Editing an antibody against a TRASH domain-containing protein

The starting design is an antibody Fv that sits against the loops and a helical stretch of a TRASH domain-containing protein from Ignavibacteria.

Target sequence: MDSKVEVEKKIEKTEKEIVDNEPVNTFCPVSGEEIDPEITATYNGKTYALCCKSCLKKFNKDPEKYVSKLSEDGKSLKKNIQQ

Starting design: VH: EVQLQQSGAELARPGASVKLSCKASGYTFTKHHIQWVKQRPGQGLEWIGAIFPGYGNTRYIQNFKGKATLTADKSSSTAYMQLSSLASEDSAVYYCARLPLFASVGDRSYWGQGTSVTVSS VL: DIVMTQSPASLSMAIGEKVTIRCITSTDIDNDLNWYQQKPGEPPKLLISEATYLLPGVPSRFSSSGYGTDFVFTIENMLSEDVADYYCLQDYDRPYTFGGGTKLEIK

Binder residues are marked HC (heavy chain) or LC (light chain) and numbered sequentially along each chain. Every structure and outcome here comes from computation, not measurement.

HC His32 and His33 hydrogen-bond to an acidic target loop bearing Asp36 and Glu38, while HC Phe52 and Tyr55 rest against target Pro37. LC Asp30, Asp32 and Asp91 form salt bridges with the target's helical lysines, Lys53 and Lys57.

Trial 1. Q: How do HC Lys31 to Gly, LC Asp93 to Leu and LC Arg94 to Ala change affinity for the target? A: They are predicted to lower it sharply. The original residues only graze the target, yet the variant has no reliable pose. Those faint contacts do not explain the loss, and no single edit can be blamed.

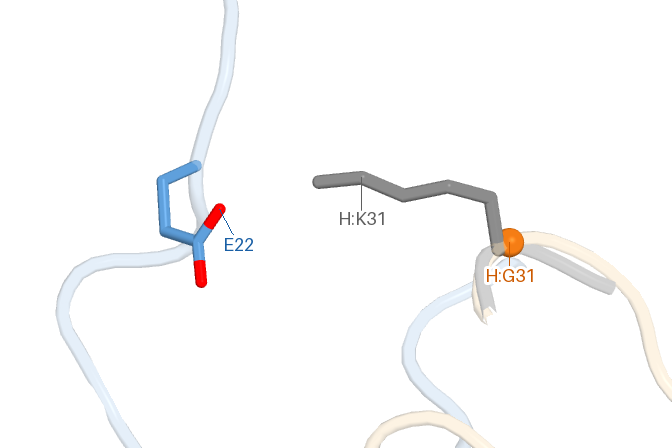
HC Lys31 to Gly near target Glu22, overlaid on the earlier pose, with the old side chain gray, the new orange and the target blue. Dashes in these pictures mark polar contacts in a single prediction; the description keeps to bonds found in a majority of the models.

Trial 2. Q: After HC His33 to Glu and HC Asn57 to Phe, does the binder bind more or less avidly? A: Far less avidly, by prediction, with no dependable pose. HC His33 hydrogen-bonds to target Asp36 and Glu38, and HC Asn57 to the backbone of target Ile35. Glutamate may repel those acids, and a phenyl ring cannot replace the hydrogen bond, so either edit could be responsible.

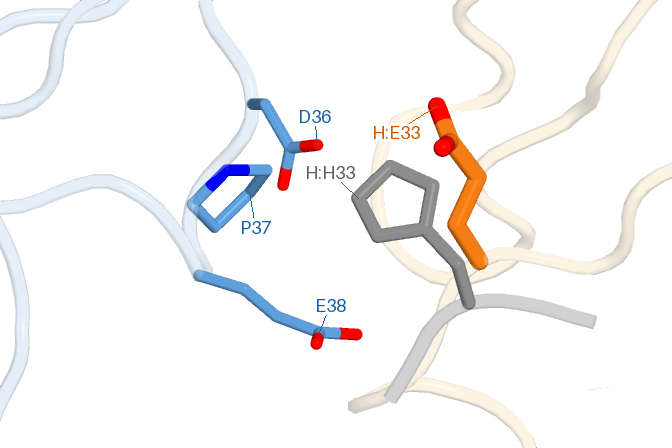
HC His33 to Glu, with target Asp36, Pro37 and Glu38.

Trial 3. Q: After LC Arg94 to Val, how well does this binder bind? A: Much less well, as modelled. The arginine only brushes target Cys51, yet the variant cannot be placed with confidence. The position may need a long side chain with a polar tip, though that light contact hardly explains the result.

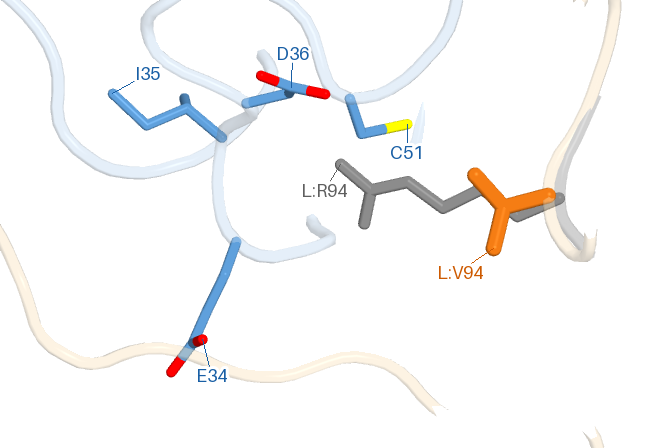
LC Arg94 to Val, overlaid on the earlier pose, with target Glu34, Ile35, Asp36 and Cys51.

Trial 4. Q: Does LC Glu50 to Arg affect how the binder binds? A: Not appreciably, in the prediction. A glutamate that skims target Lys53 becomes a like charge beside it, and LC Asn31 loses its hydrogen bond to target Lys57. New contacts from LC Arg94 to target Glu34 and Cys51 may compensate. The starting design remains the best design so far.

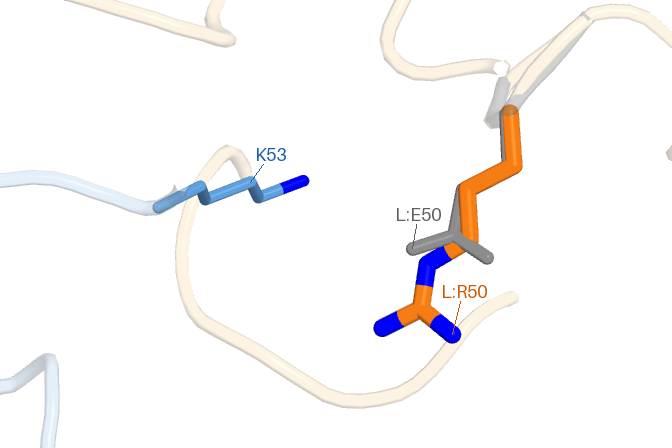
LC Glu50 to Arg near target Lys53, with the old binder overlaid on the new pose.

Trial 5. Q: How does HC Leu101 to Ile change affinity? A: It raises predicted affinity. Leucine scarcely reaches target Lys53, whereas isoleucine lies against target Glu38 and Ile39 and makes a backbone hydrogen bond to Lys53. Branching nearer the backbone may seat the loop better in this design. The edit is carried forward.

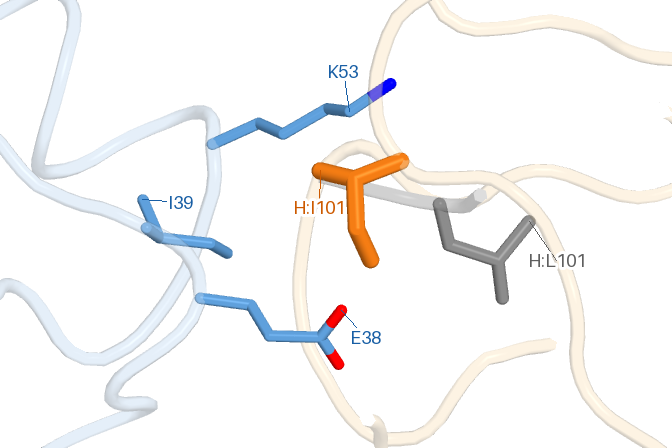
HC Leu101 to Ile, with target Glu38, Ile39 and Lys53.

Trial 6. Q: After HC Val105 to Glu, LC Tyr92 to Phe and LC Tyr96 to Trp, is binding more or less avid? A: More avid, as computed. LC Phe92 keeps the tyrosine's backbone hydrogen bonds with target Lys53 and Ser54, and the other positions make no lasting target contact before or after. The contacts leave the gain unexplained. All three edits join the best design so far.

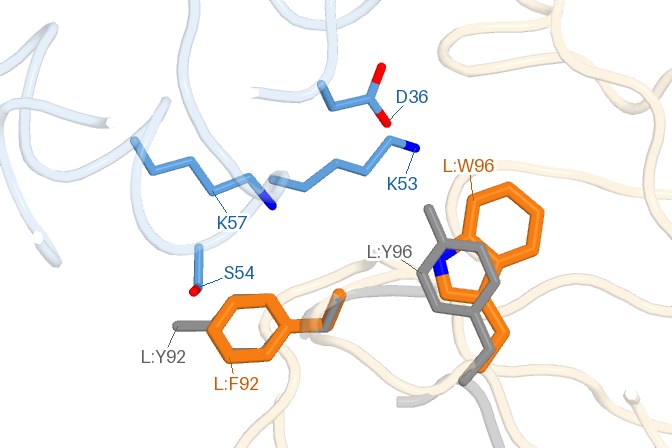
LC Tyr92 to Phe and Tyr96 to Trp, with target Asp36, Lys53, Ser54 and Lys57.

Trial 7. Q: After LC Asp30 to Gly, LC Asp32 to Arg and LC Asp93 to Ser, how well does this binder bind? A: Far less well, the prediction says, and no trustworthy pose emerges. The first two edits remove salt bridges to target Lys53 and Lys57 and put a positive charge nearby. Lost charge pairing is a likely cause, though the edits are not separated.

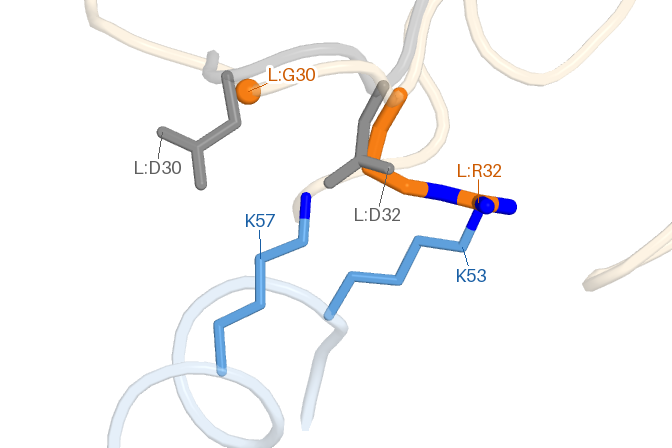
LC Asp32 to Arg and Asp30 to Gly, overlaid on the earlier pose, with target Lys53 and Lys57.

Trial 8. Q: Does LC Asn31 to Lys affect binding? A: It is not predicted to. Asparagine hydrogen-bonds to target Lys57, while lysine finds no steady partner. That bond seems dispensable, perhaps because neighboring aspartates still hold Lys57. The edit is not kept.

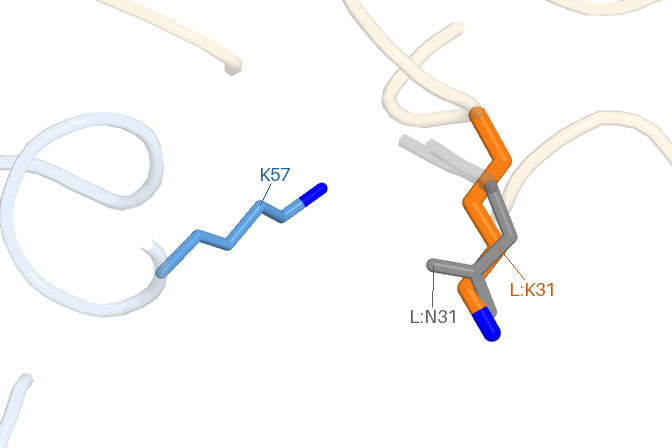
LC Asn31 to Lys, with target Lys57.

Trial 9. Q: How do HC Phe52 to Leu and LC Asp32 to Ser change affinity? A: They leave predicted affinity about the same. Leucine keeps contact with target Pro37 but not Glu38, and serine gives up the salt bridges to target Lys53 and Lys57. Elsewhere, HC His33 shifts its hydrogen bonding from target Glu38 to Asp36, HC Tyr55 loses its bond to target Glu22, and LC Phe92 settles against target Lys53. Gains may offset losses, and neither edit is kept.

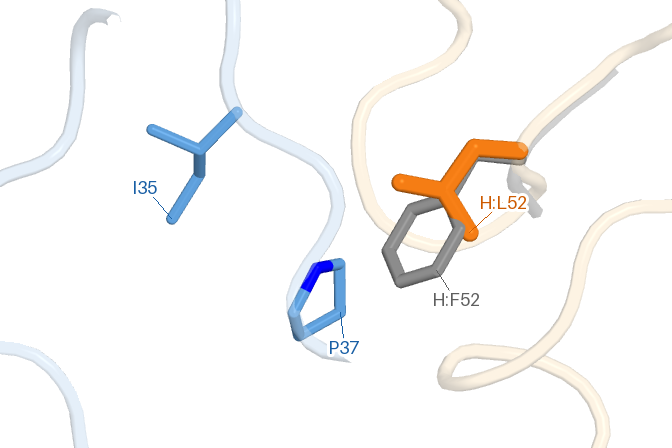
HC Phe52 to Leu near target Ile35 and Pro37, with the old binder overlaid on the new pose.

Trial 10. Q: After LC Asp30 to Glu, LC Asp93 to Ser and LC Arg94 to Tyr, is binding more or less avid? A: Neither; modelled binding looks unchanged. Glutamate preserves the salt bridge to target Lys57, and serine moves against target Cys52. Tyrosine hydrogen-bonds to target Asp36, while HC Arg59 takes over the old arginine's bond to the target Glu34 backbone. This exchange of polar contacts may preserve the fit. None of the edits is kept.

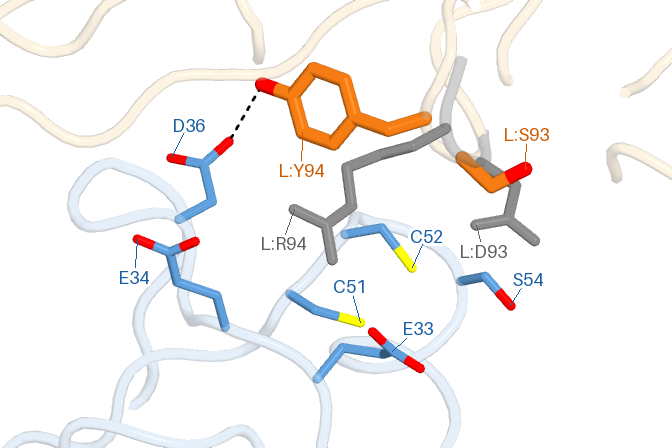
LC Arg94 to Tyr and Asp93 to Ser, with target residues including Glu34, Asp36 and Cys52.

Trial 11. Q: After HC Phe52 to Tyr, how well does this binder bind? A: About as well as before, by prediction. Either ring lies against target Pro37 and Glu38, so the hydroxyl seems to add little. Phenylalanine stays.

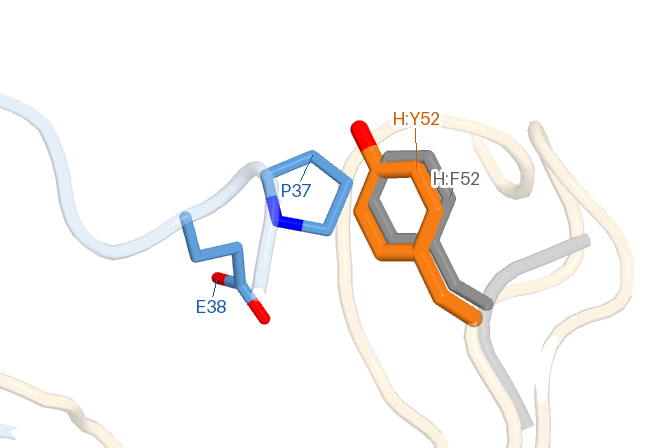
HC Phe52 to Tyr, with target Pro37 and Glu38.

Trial 12. Q: Does HC Phe52 to Leu alone affect binding? A: It does: predicted binding weakens. Leucine touches target Pro37 but loses Glu38, suggesting that a broad ring covers this loop better. The same edit shows no net cost alongside LC Ser32 in trial 9, so its effect appears to depend on context. Phenylalanine stays again.

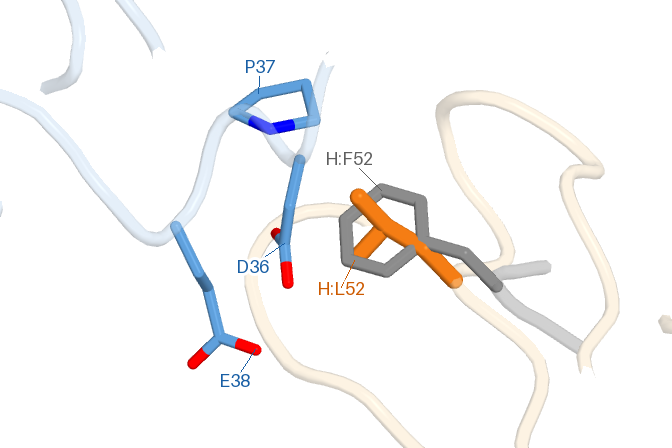
HC Phe52 to Leu, with target Asp36, Pro37 and Glu38.

Trial 13. Q: How does HC His32 to Asn change affinity? A: Computed affinity hardly moves. Asparagine retains the hydrogen bond to target Glu38 and also rests against it, so either polar side chain seems to serve. The best design so far keeps histidine.

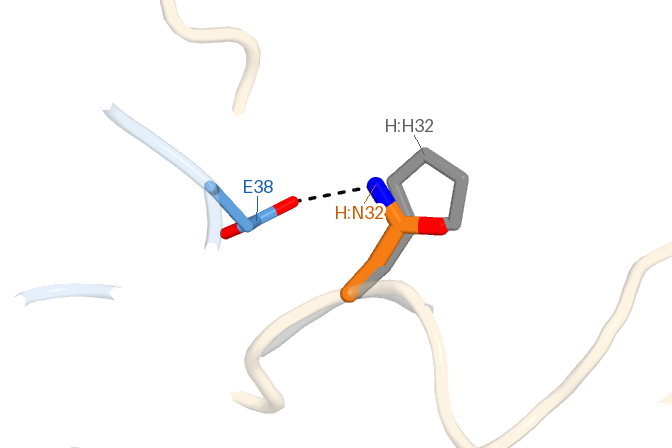
HC His32 to Asn near target Glu38, with the old binder overlaid on the new pose.

Trial 14. Q: After HC His33 to Asn and HC Ser109 to Ala, does the binder bind more or less avidly? A: More avidly, as modelled. In the best design so far, HC His33 hydrogen-bonds to target Glu38 but only leans on Asp36; asparagine bonds to both. HC position 109 has no steady target contact either way. The added bond is a plausible cause, but neither edit is tested alone. Both are carried forward.

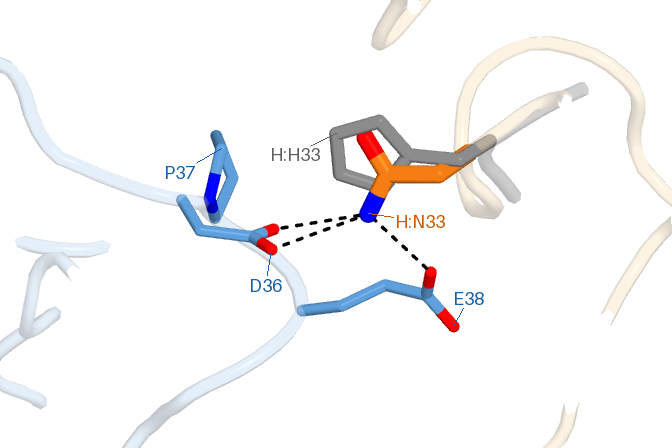
HC His33 to Asn, with target Asp36, Pro37 and Glu38.

Trial 15. Q: After HC Ile101 to Leu, how well does this binder bind? A: It is expected to bind about as well. Leucine loses the packing against target Lys53 but keeps the backbone hydrogen bond and the contacts with target Glu38 and Ile39. Edits adopted since trial 5 may help seat the loop with either side chain. Isoleucine stays.

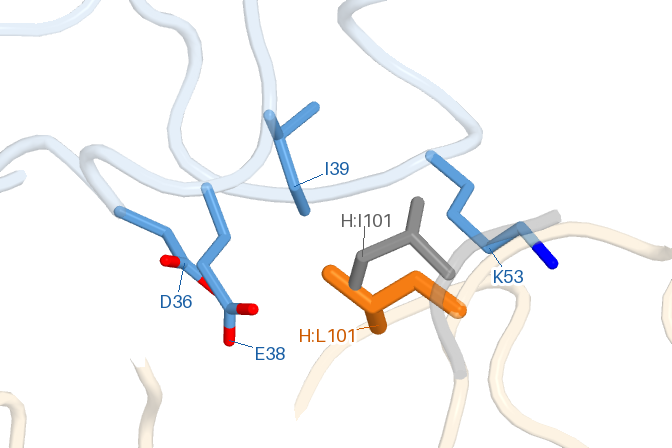
HC Ile101 to Leu, with target Asp36, Glu38, Ile39 and Lys53.

The best design overall comes from trial 14 and is predicted to bind far better than the start. It carries HC Asn33, Ile101, Glu105 and Ala109, with LC Phe92 and Trp96.

Final design: VH: EVQLQQSGAELARPGASVKLSCKASGYTFTKHNIQWVKQRPGQGLEWIGAIFPGYGNTRYIQNFKGKATLTADKSSSTAYMQLSSLASEDSAVYYCARLPIFASEGDRAYWGQGTSVTVSS VL: DIVMTQSPASLSMAIGEKVTIRCITSTDIDNDLNWYQQKPGEPPKLLISEATYLLPGVPSRFSSSGYGTDFVFTIENMLSEDVADYYCLQDFDRPWTFGGGTKLEIK

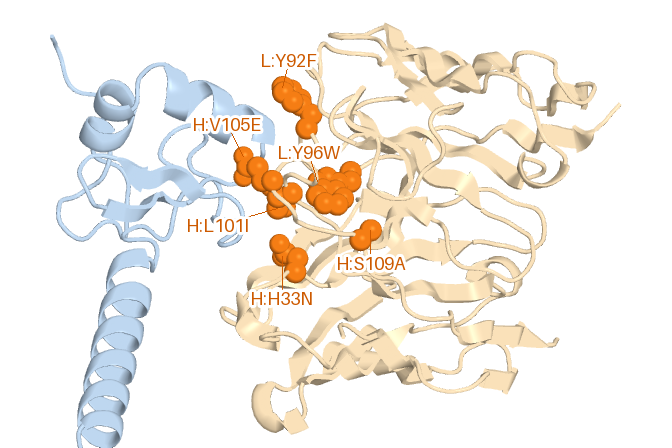
The final complex, with the target pale blue, the binder pale orange and side chains that differ from the start as orange spheres.

What does this target want from a binder? At its acidic loop, the predictions favor hydrogen-bond donors: histidine or asparagine at HC 32, and asparagine at HC 33, tested together with HC Ala109. They favor an aromatic ring at HC 52 over target Pro37 and Glu38, and a branched hydrophobic residue at HC 101 against target Glu38 and Ile39, where isoleucine matches or beats leucine.

At the helix, they favor acids at LC 30, 32 and 91 facing target Lys53 and Lys57, with the backbone of LC 92 bonded to target Lys53 and Ser54. LC 94 appears to need reach and a polar tip, supplied by arginine or, with accompanying edits, tyrosine.

The predictions argue against small nonpolar residues at LC 94 and against leucine alone at HC 52. With less certainty, because the edits come in groups, they also discourage an acid at HC 33, losing the hydrogen bond at HC 57, and replacing the LC 30 and 32 acids with neutral and positive residues together.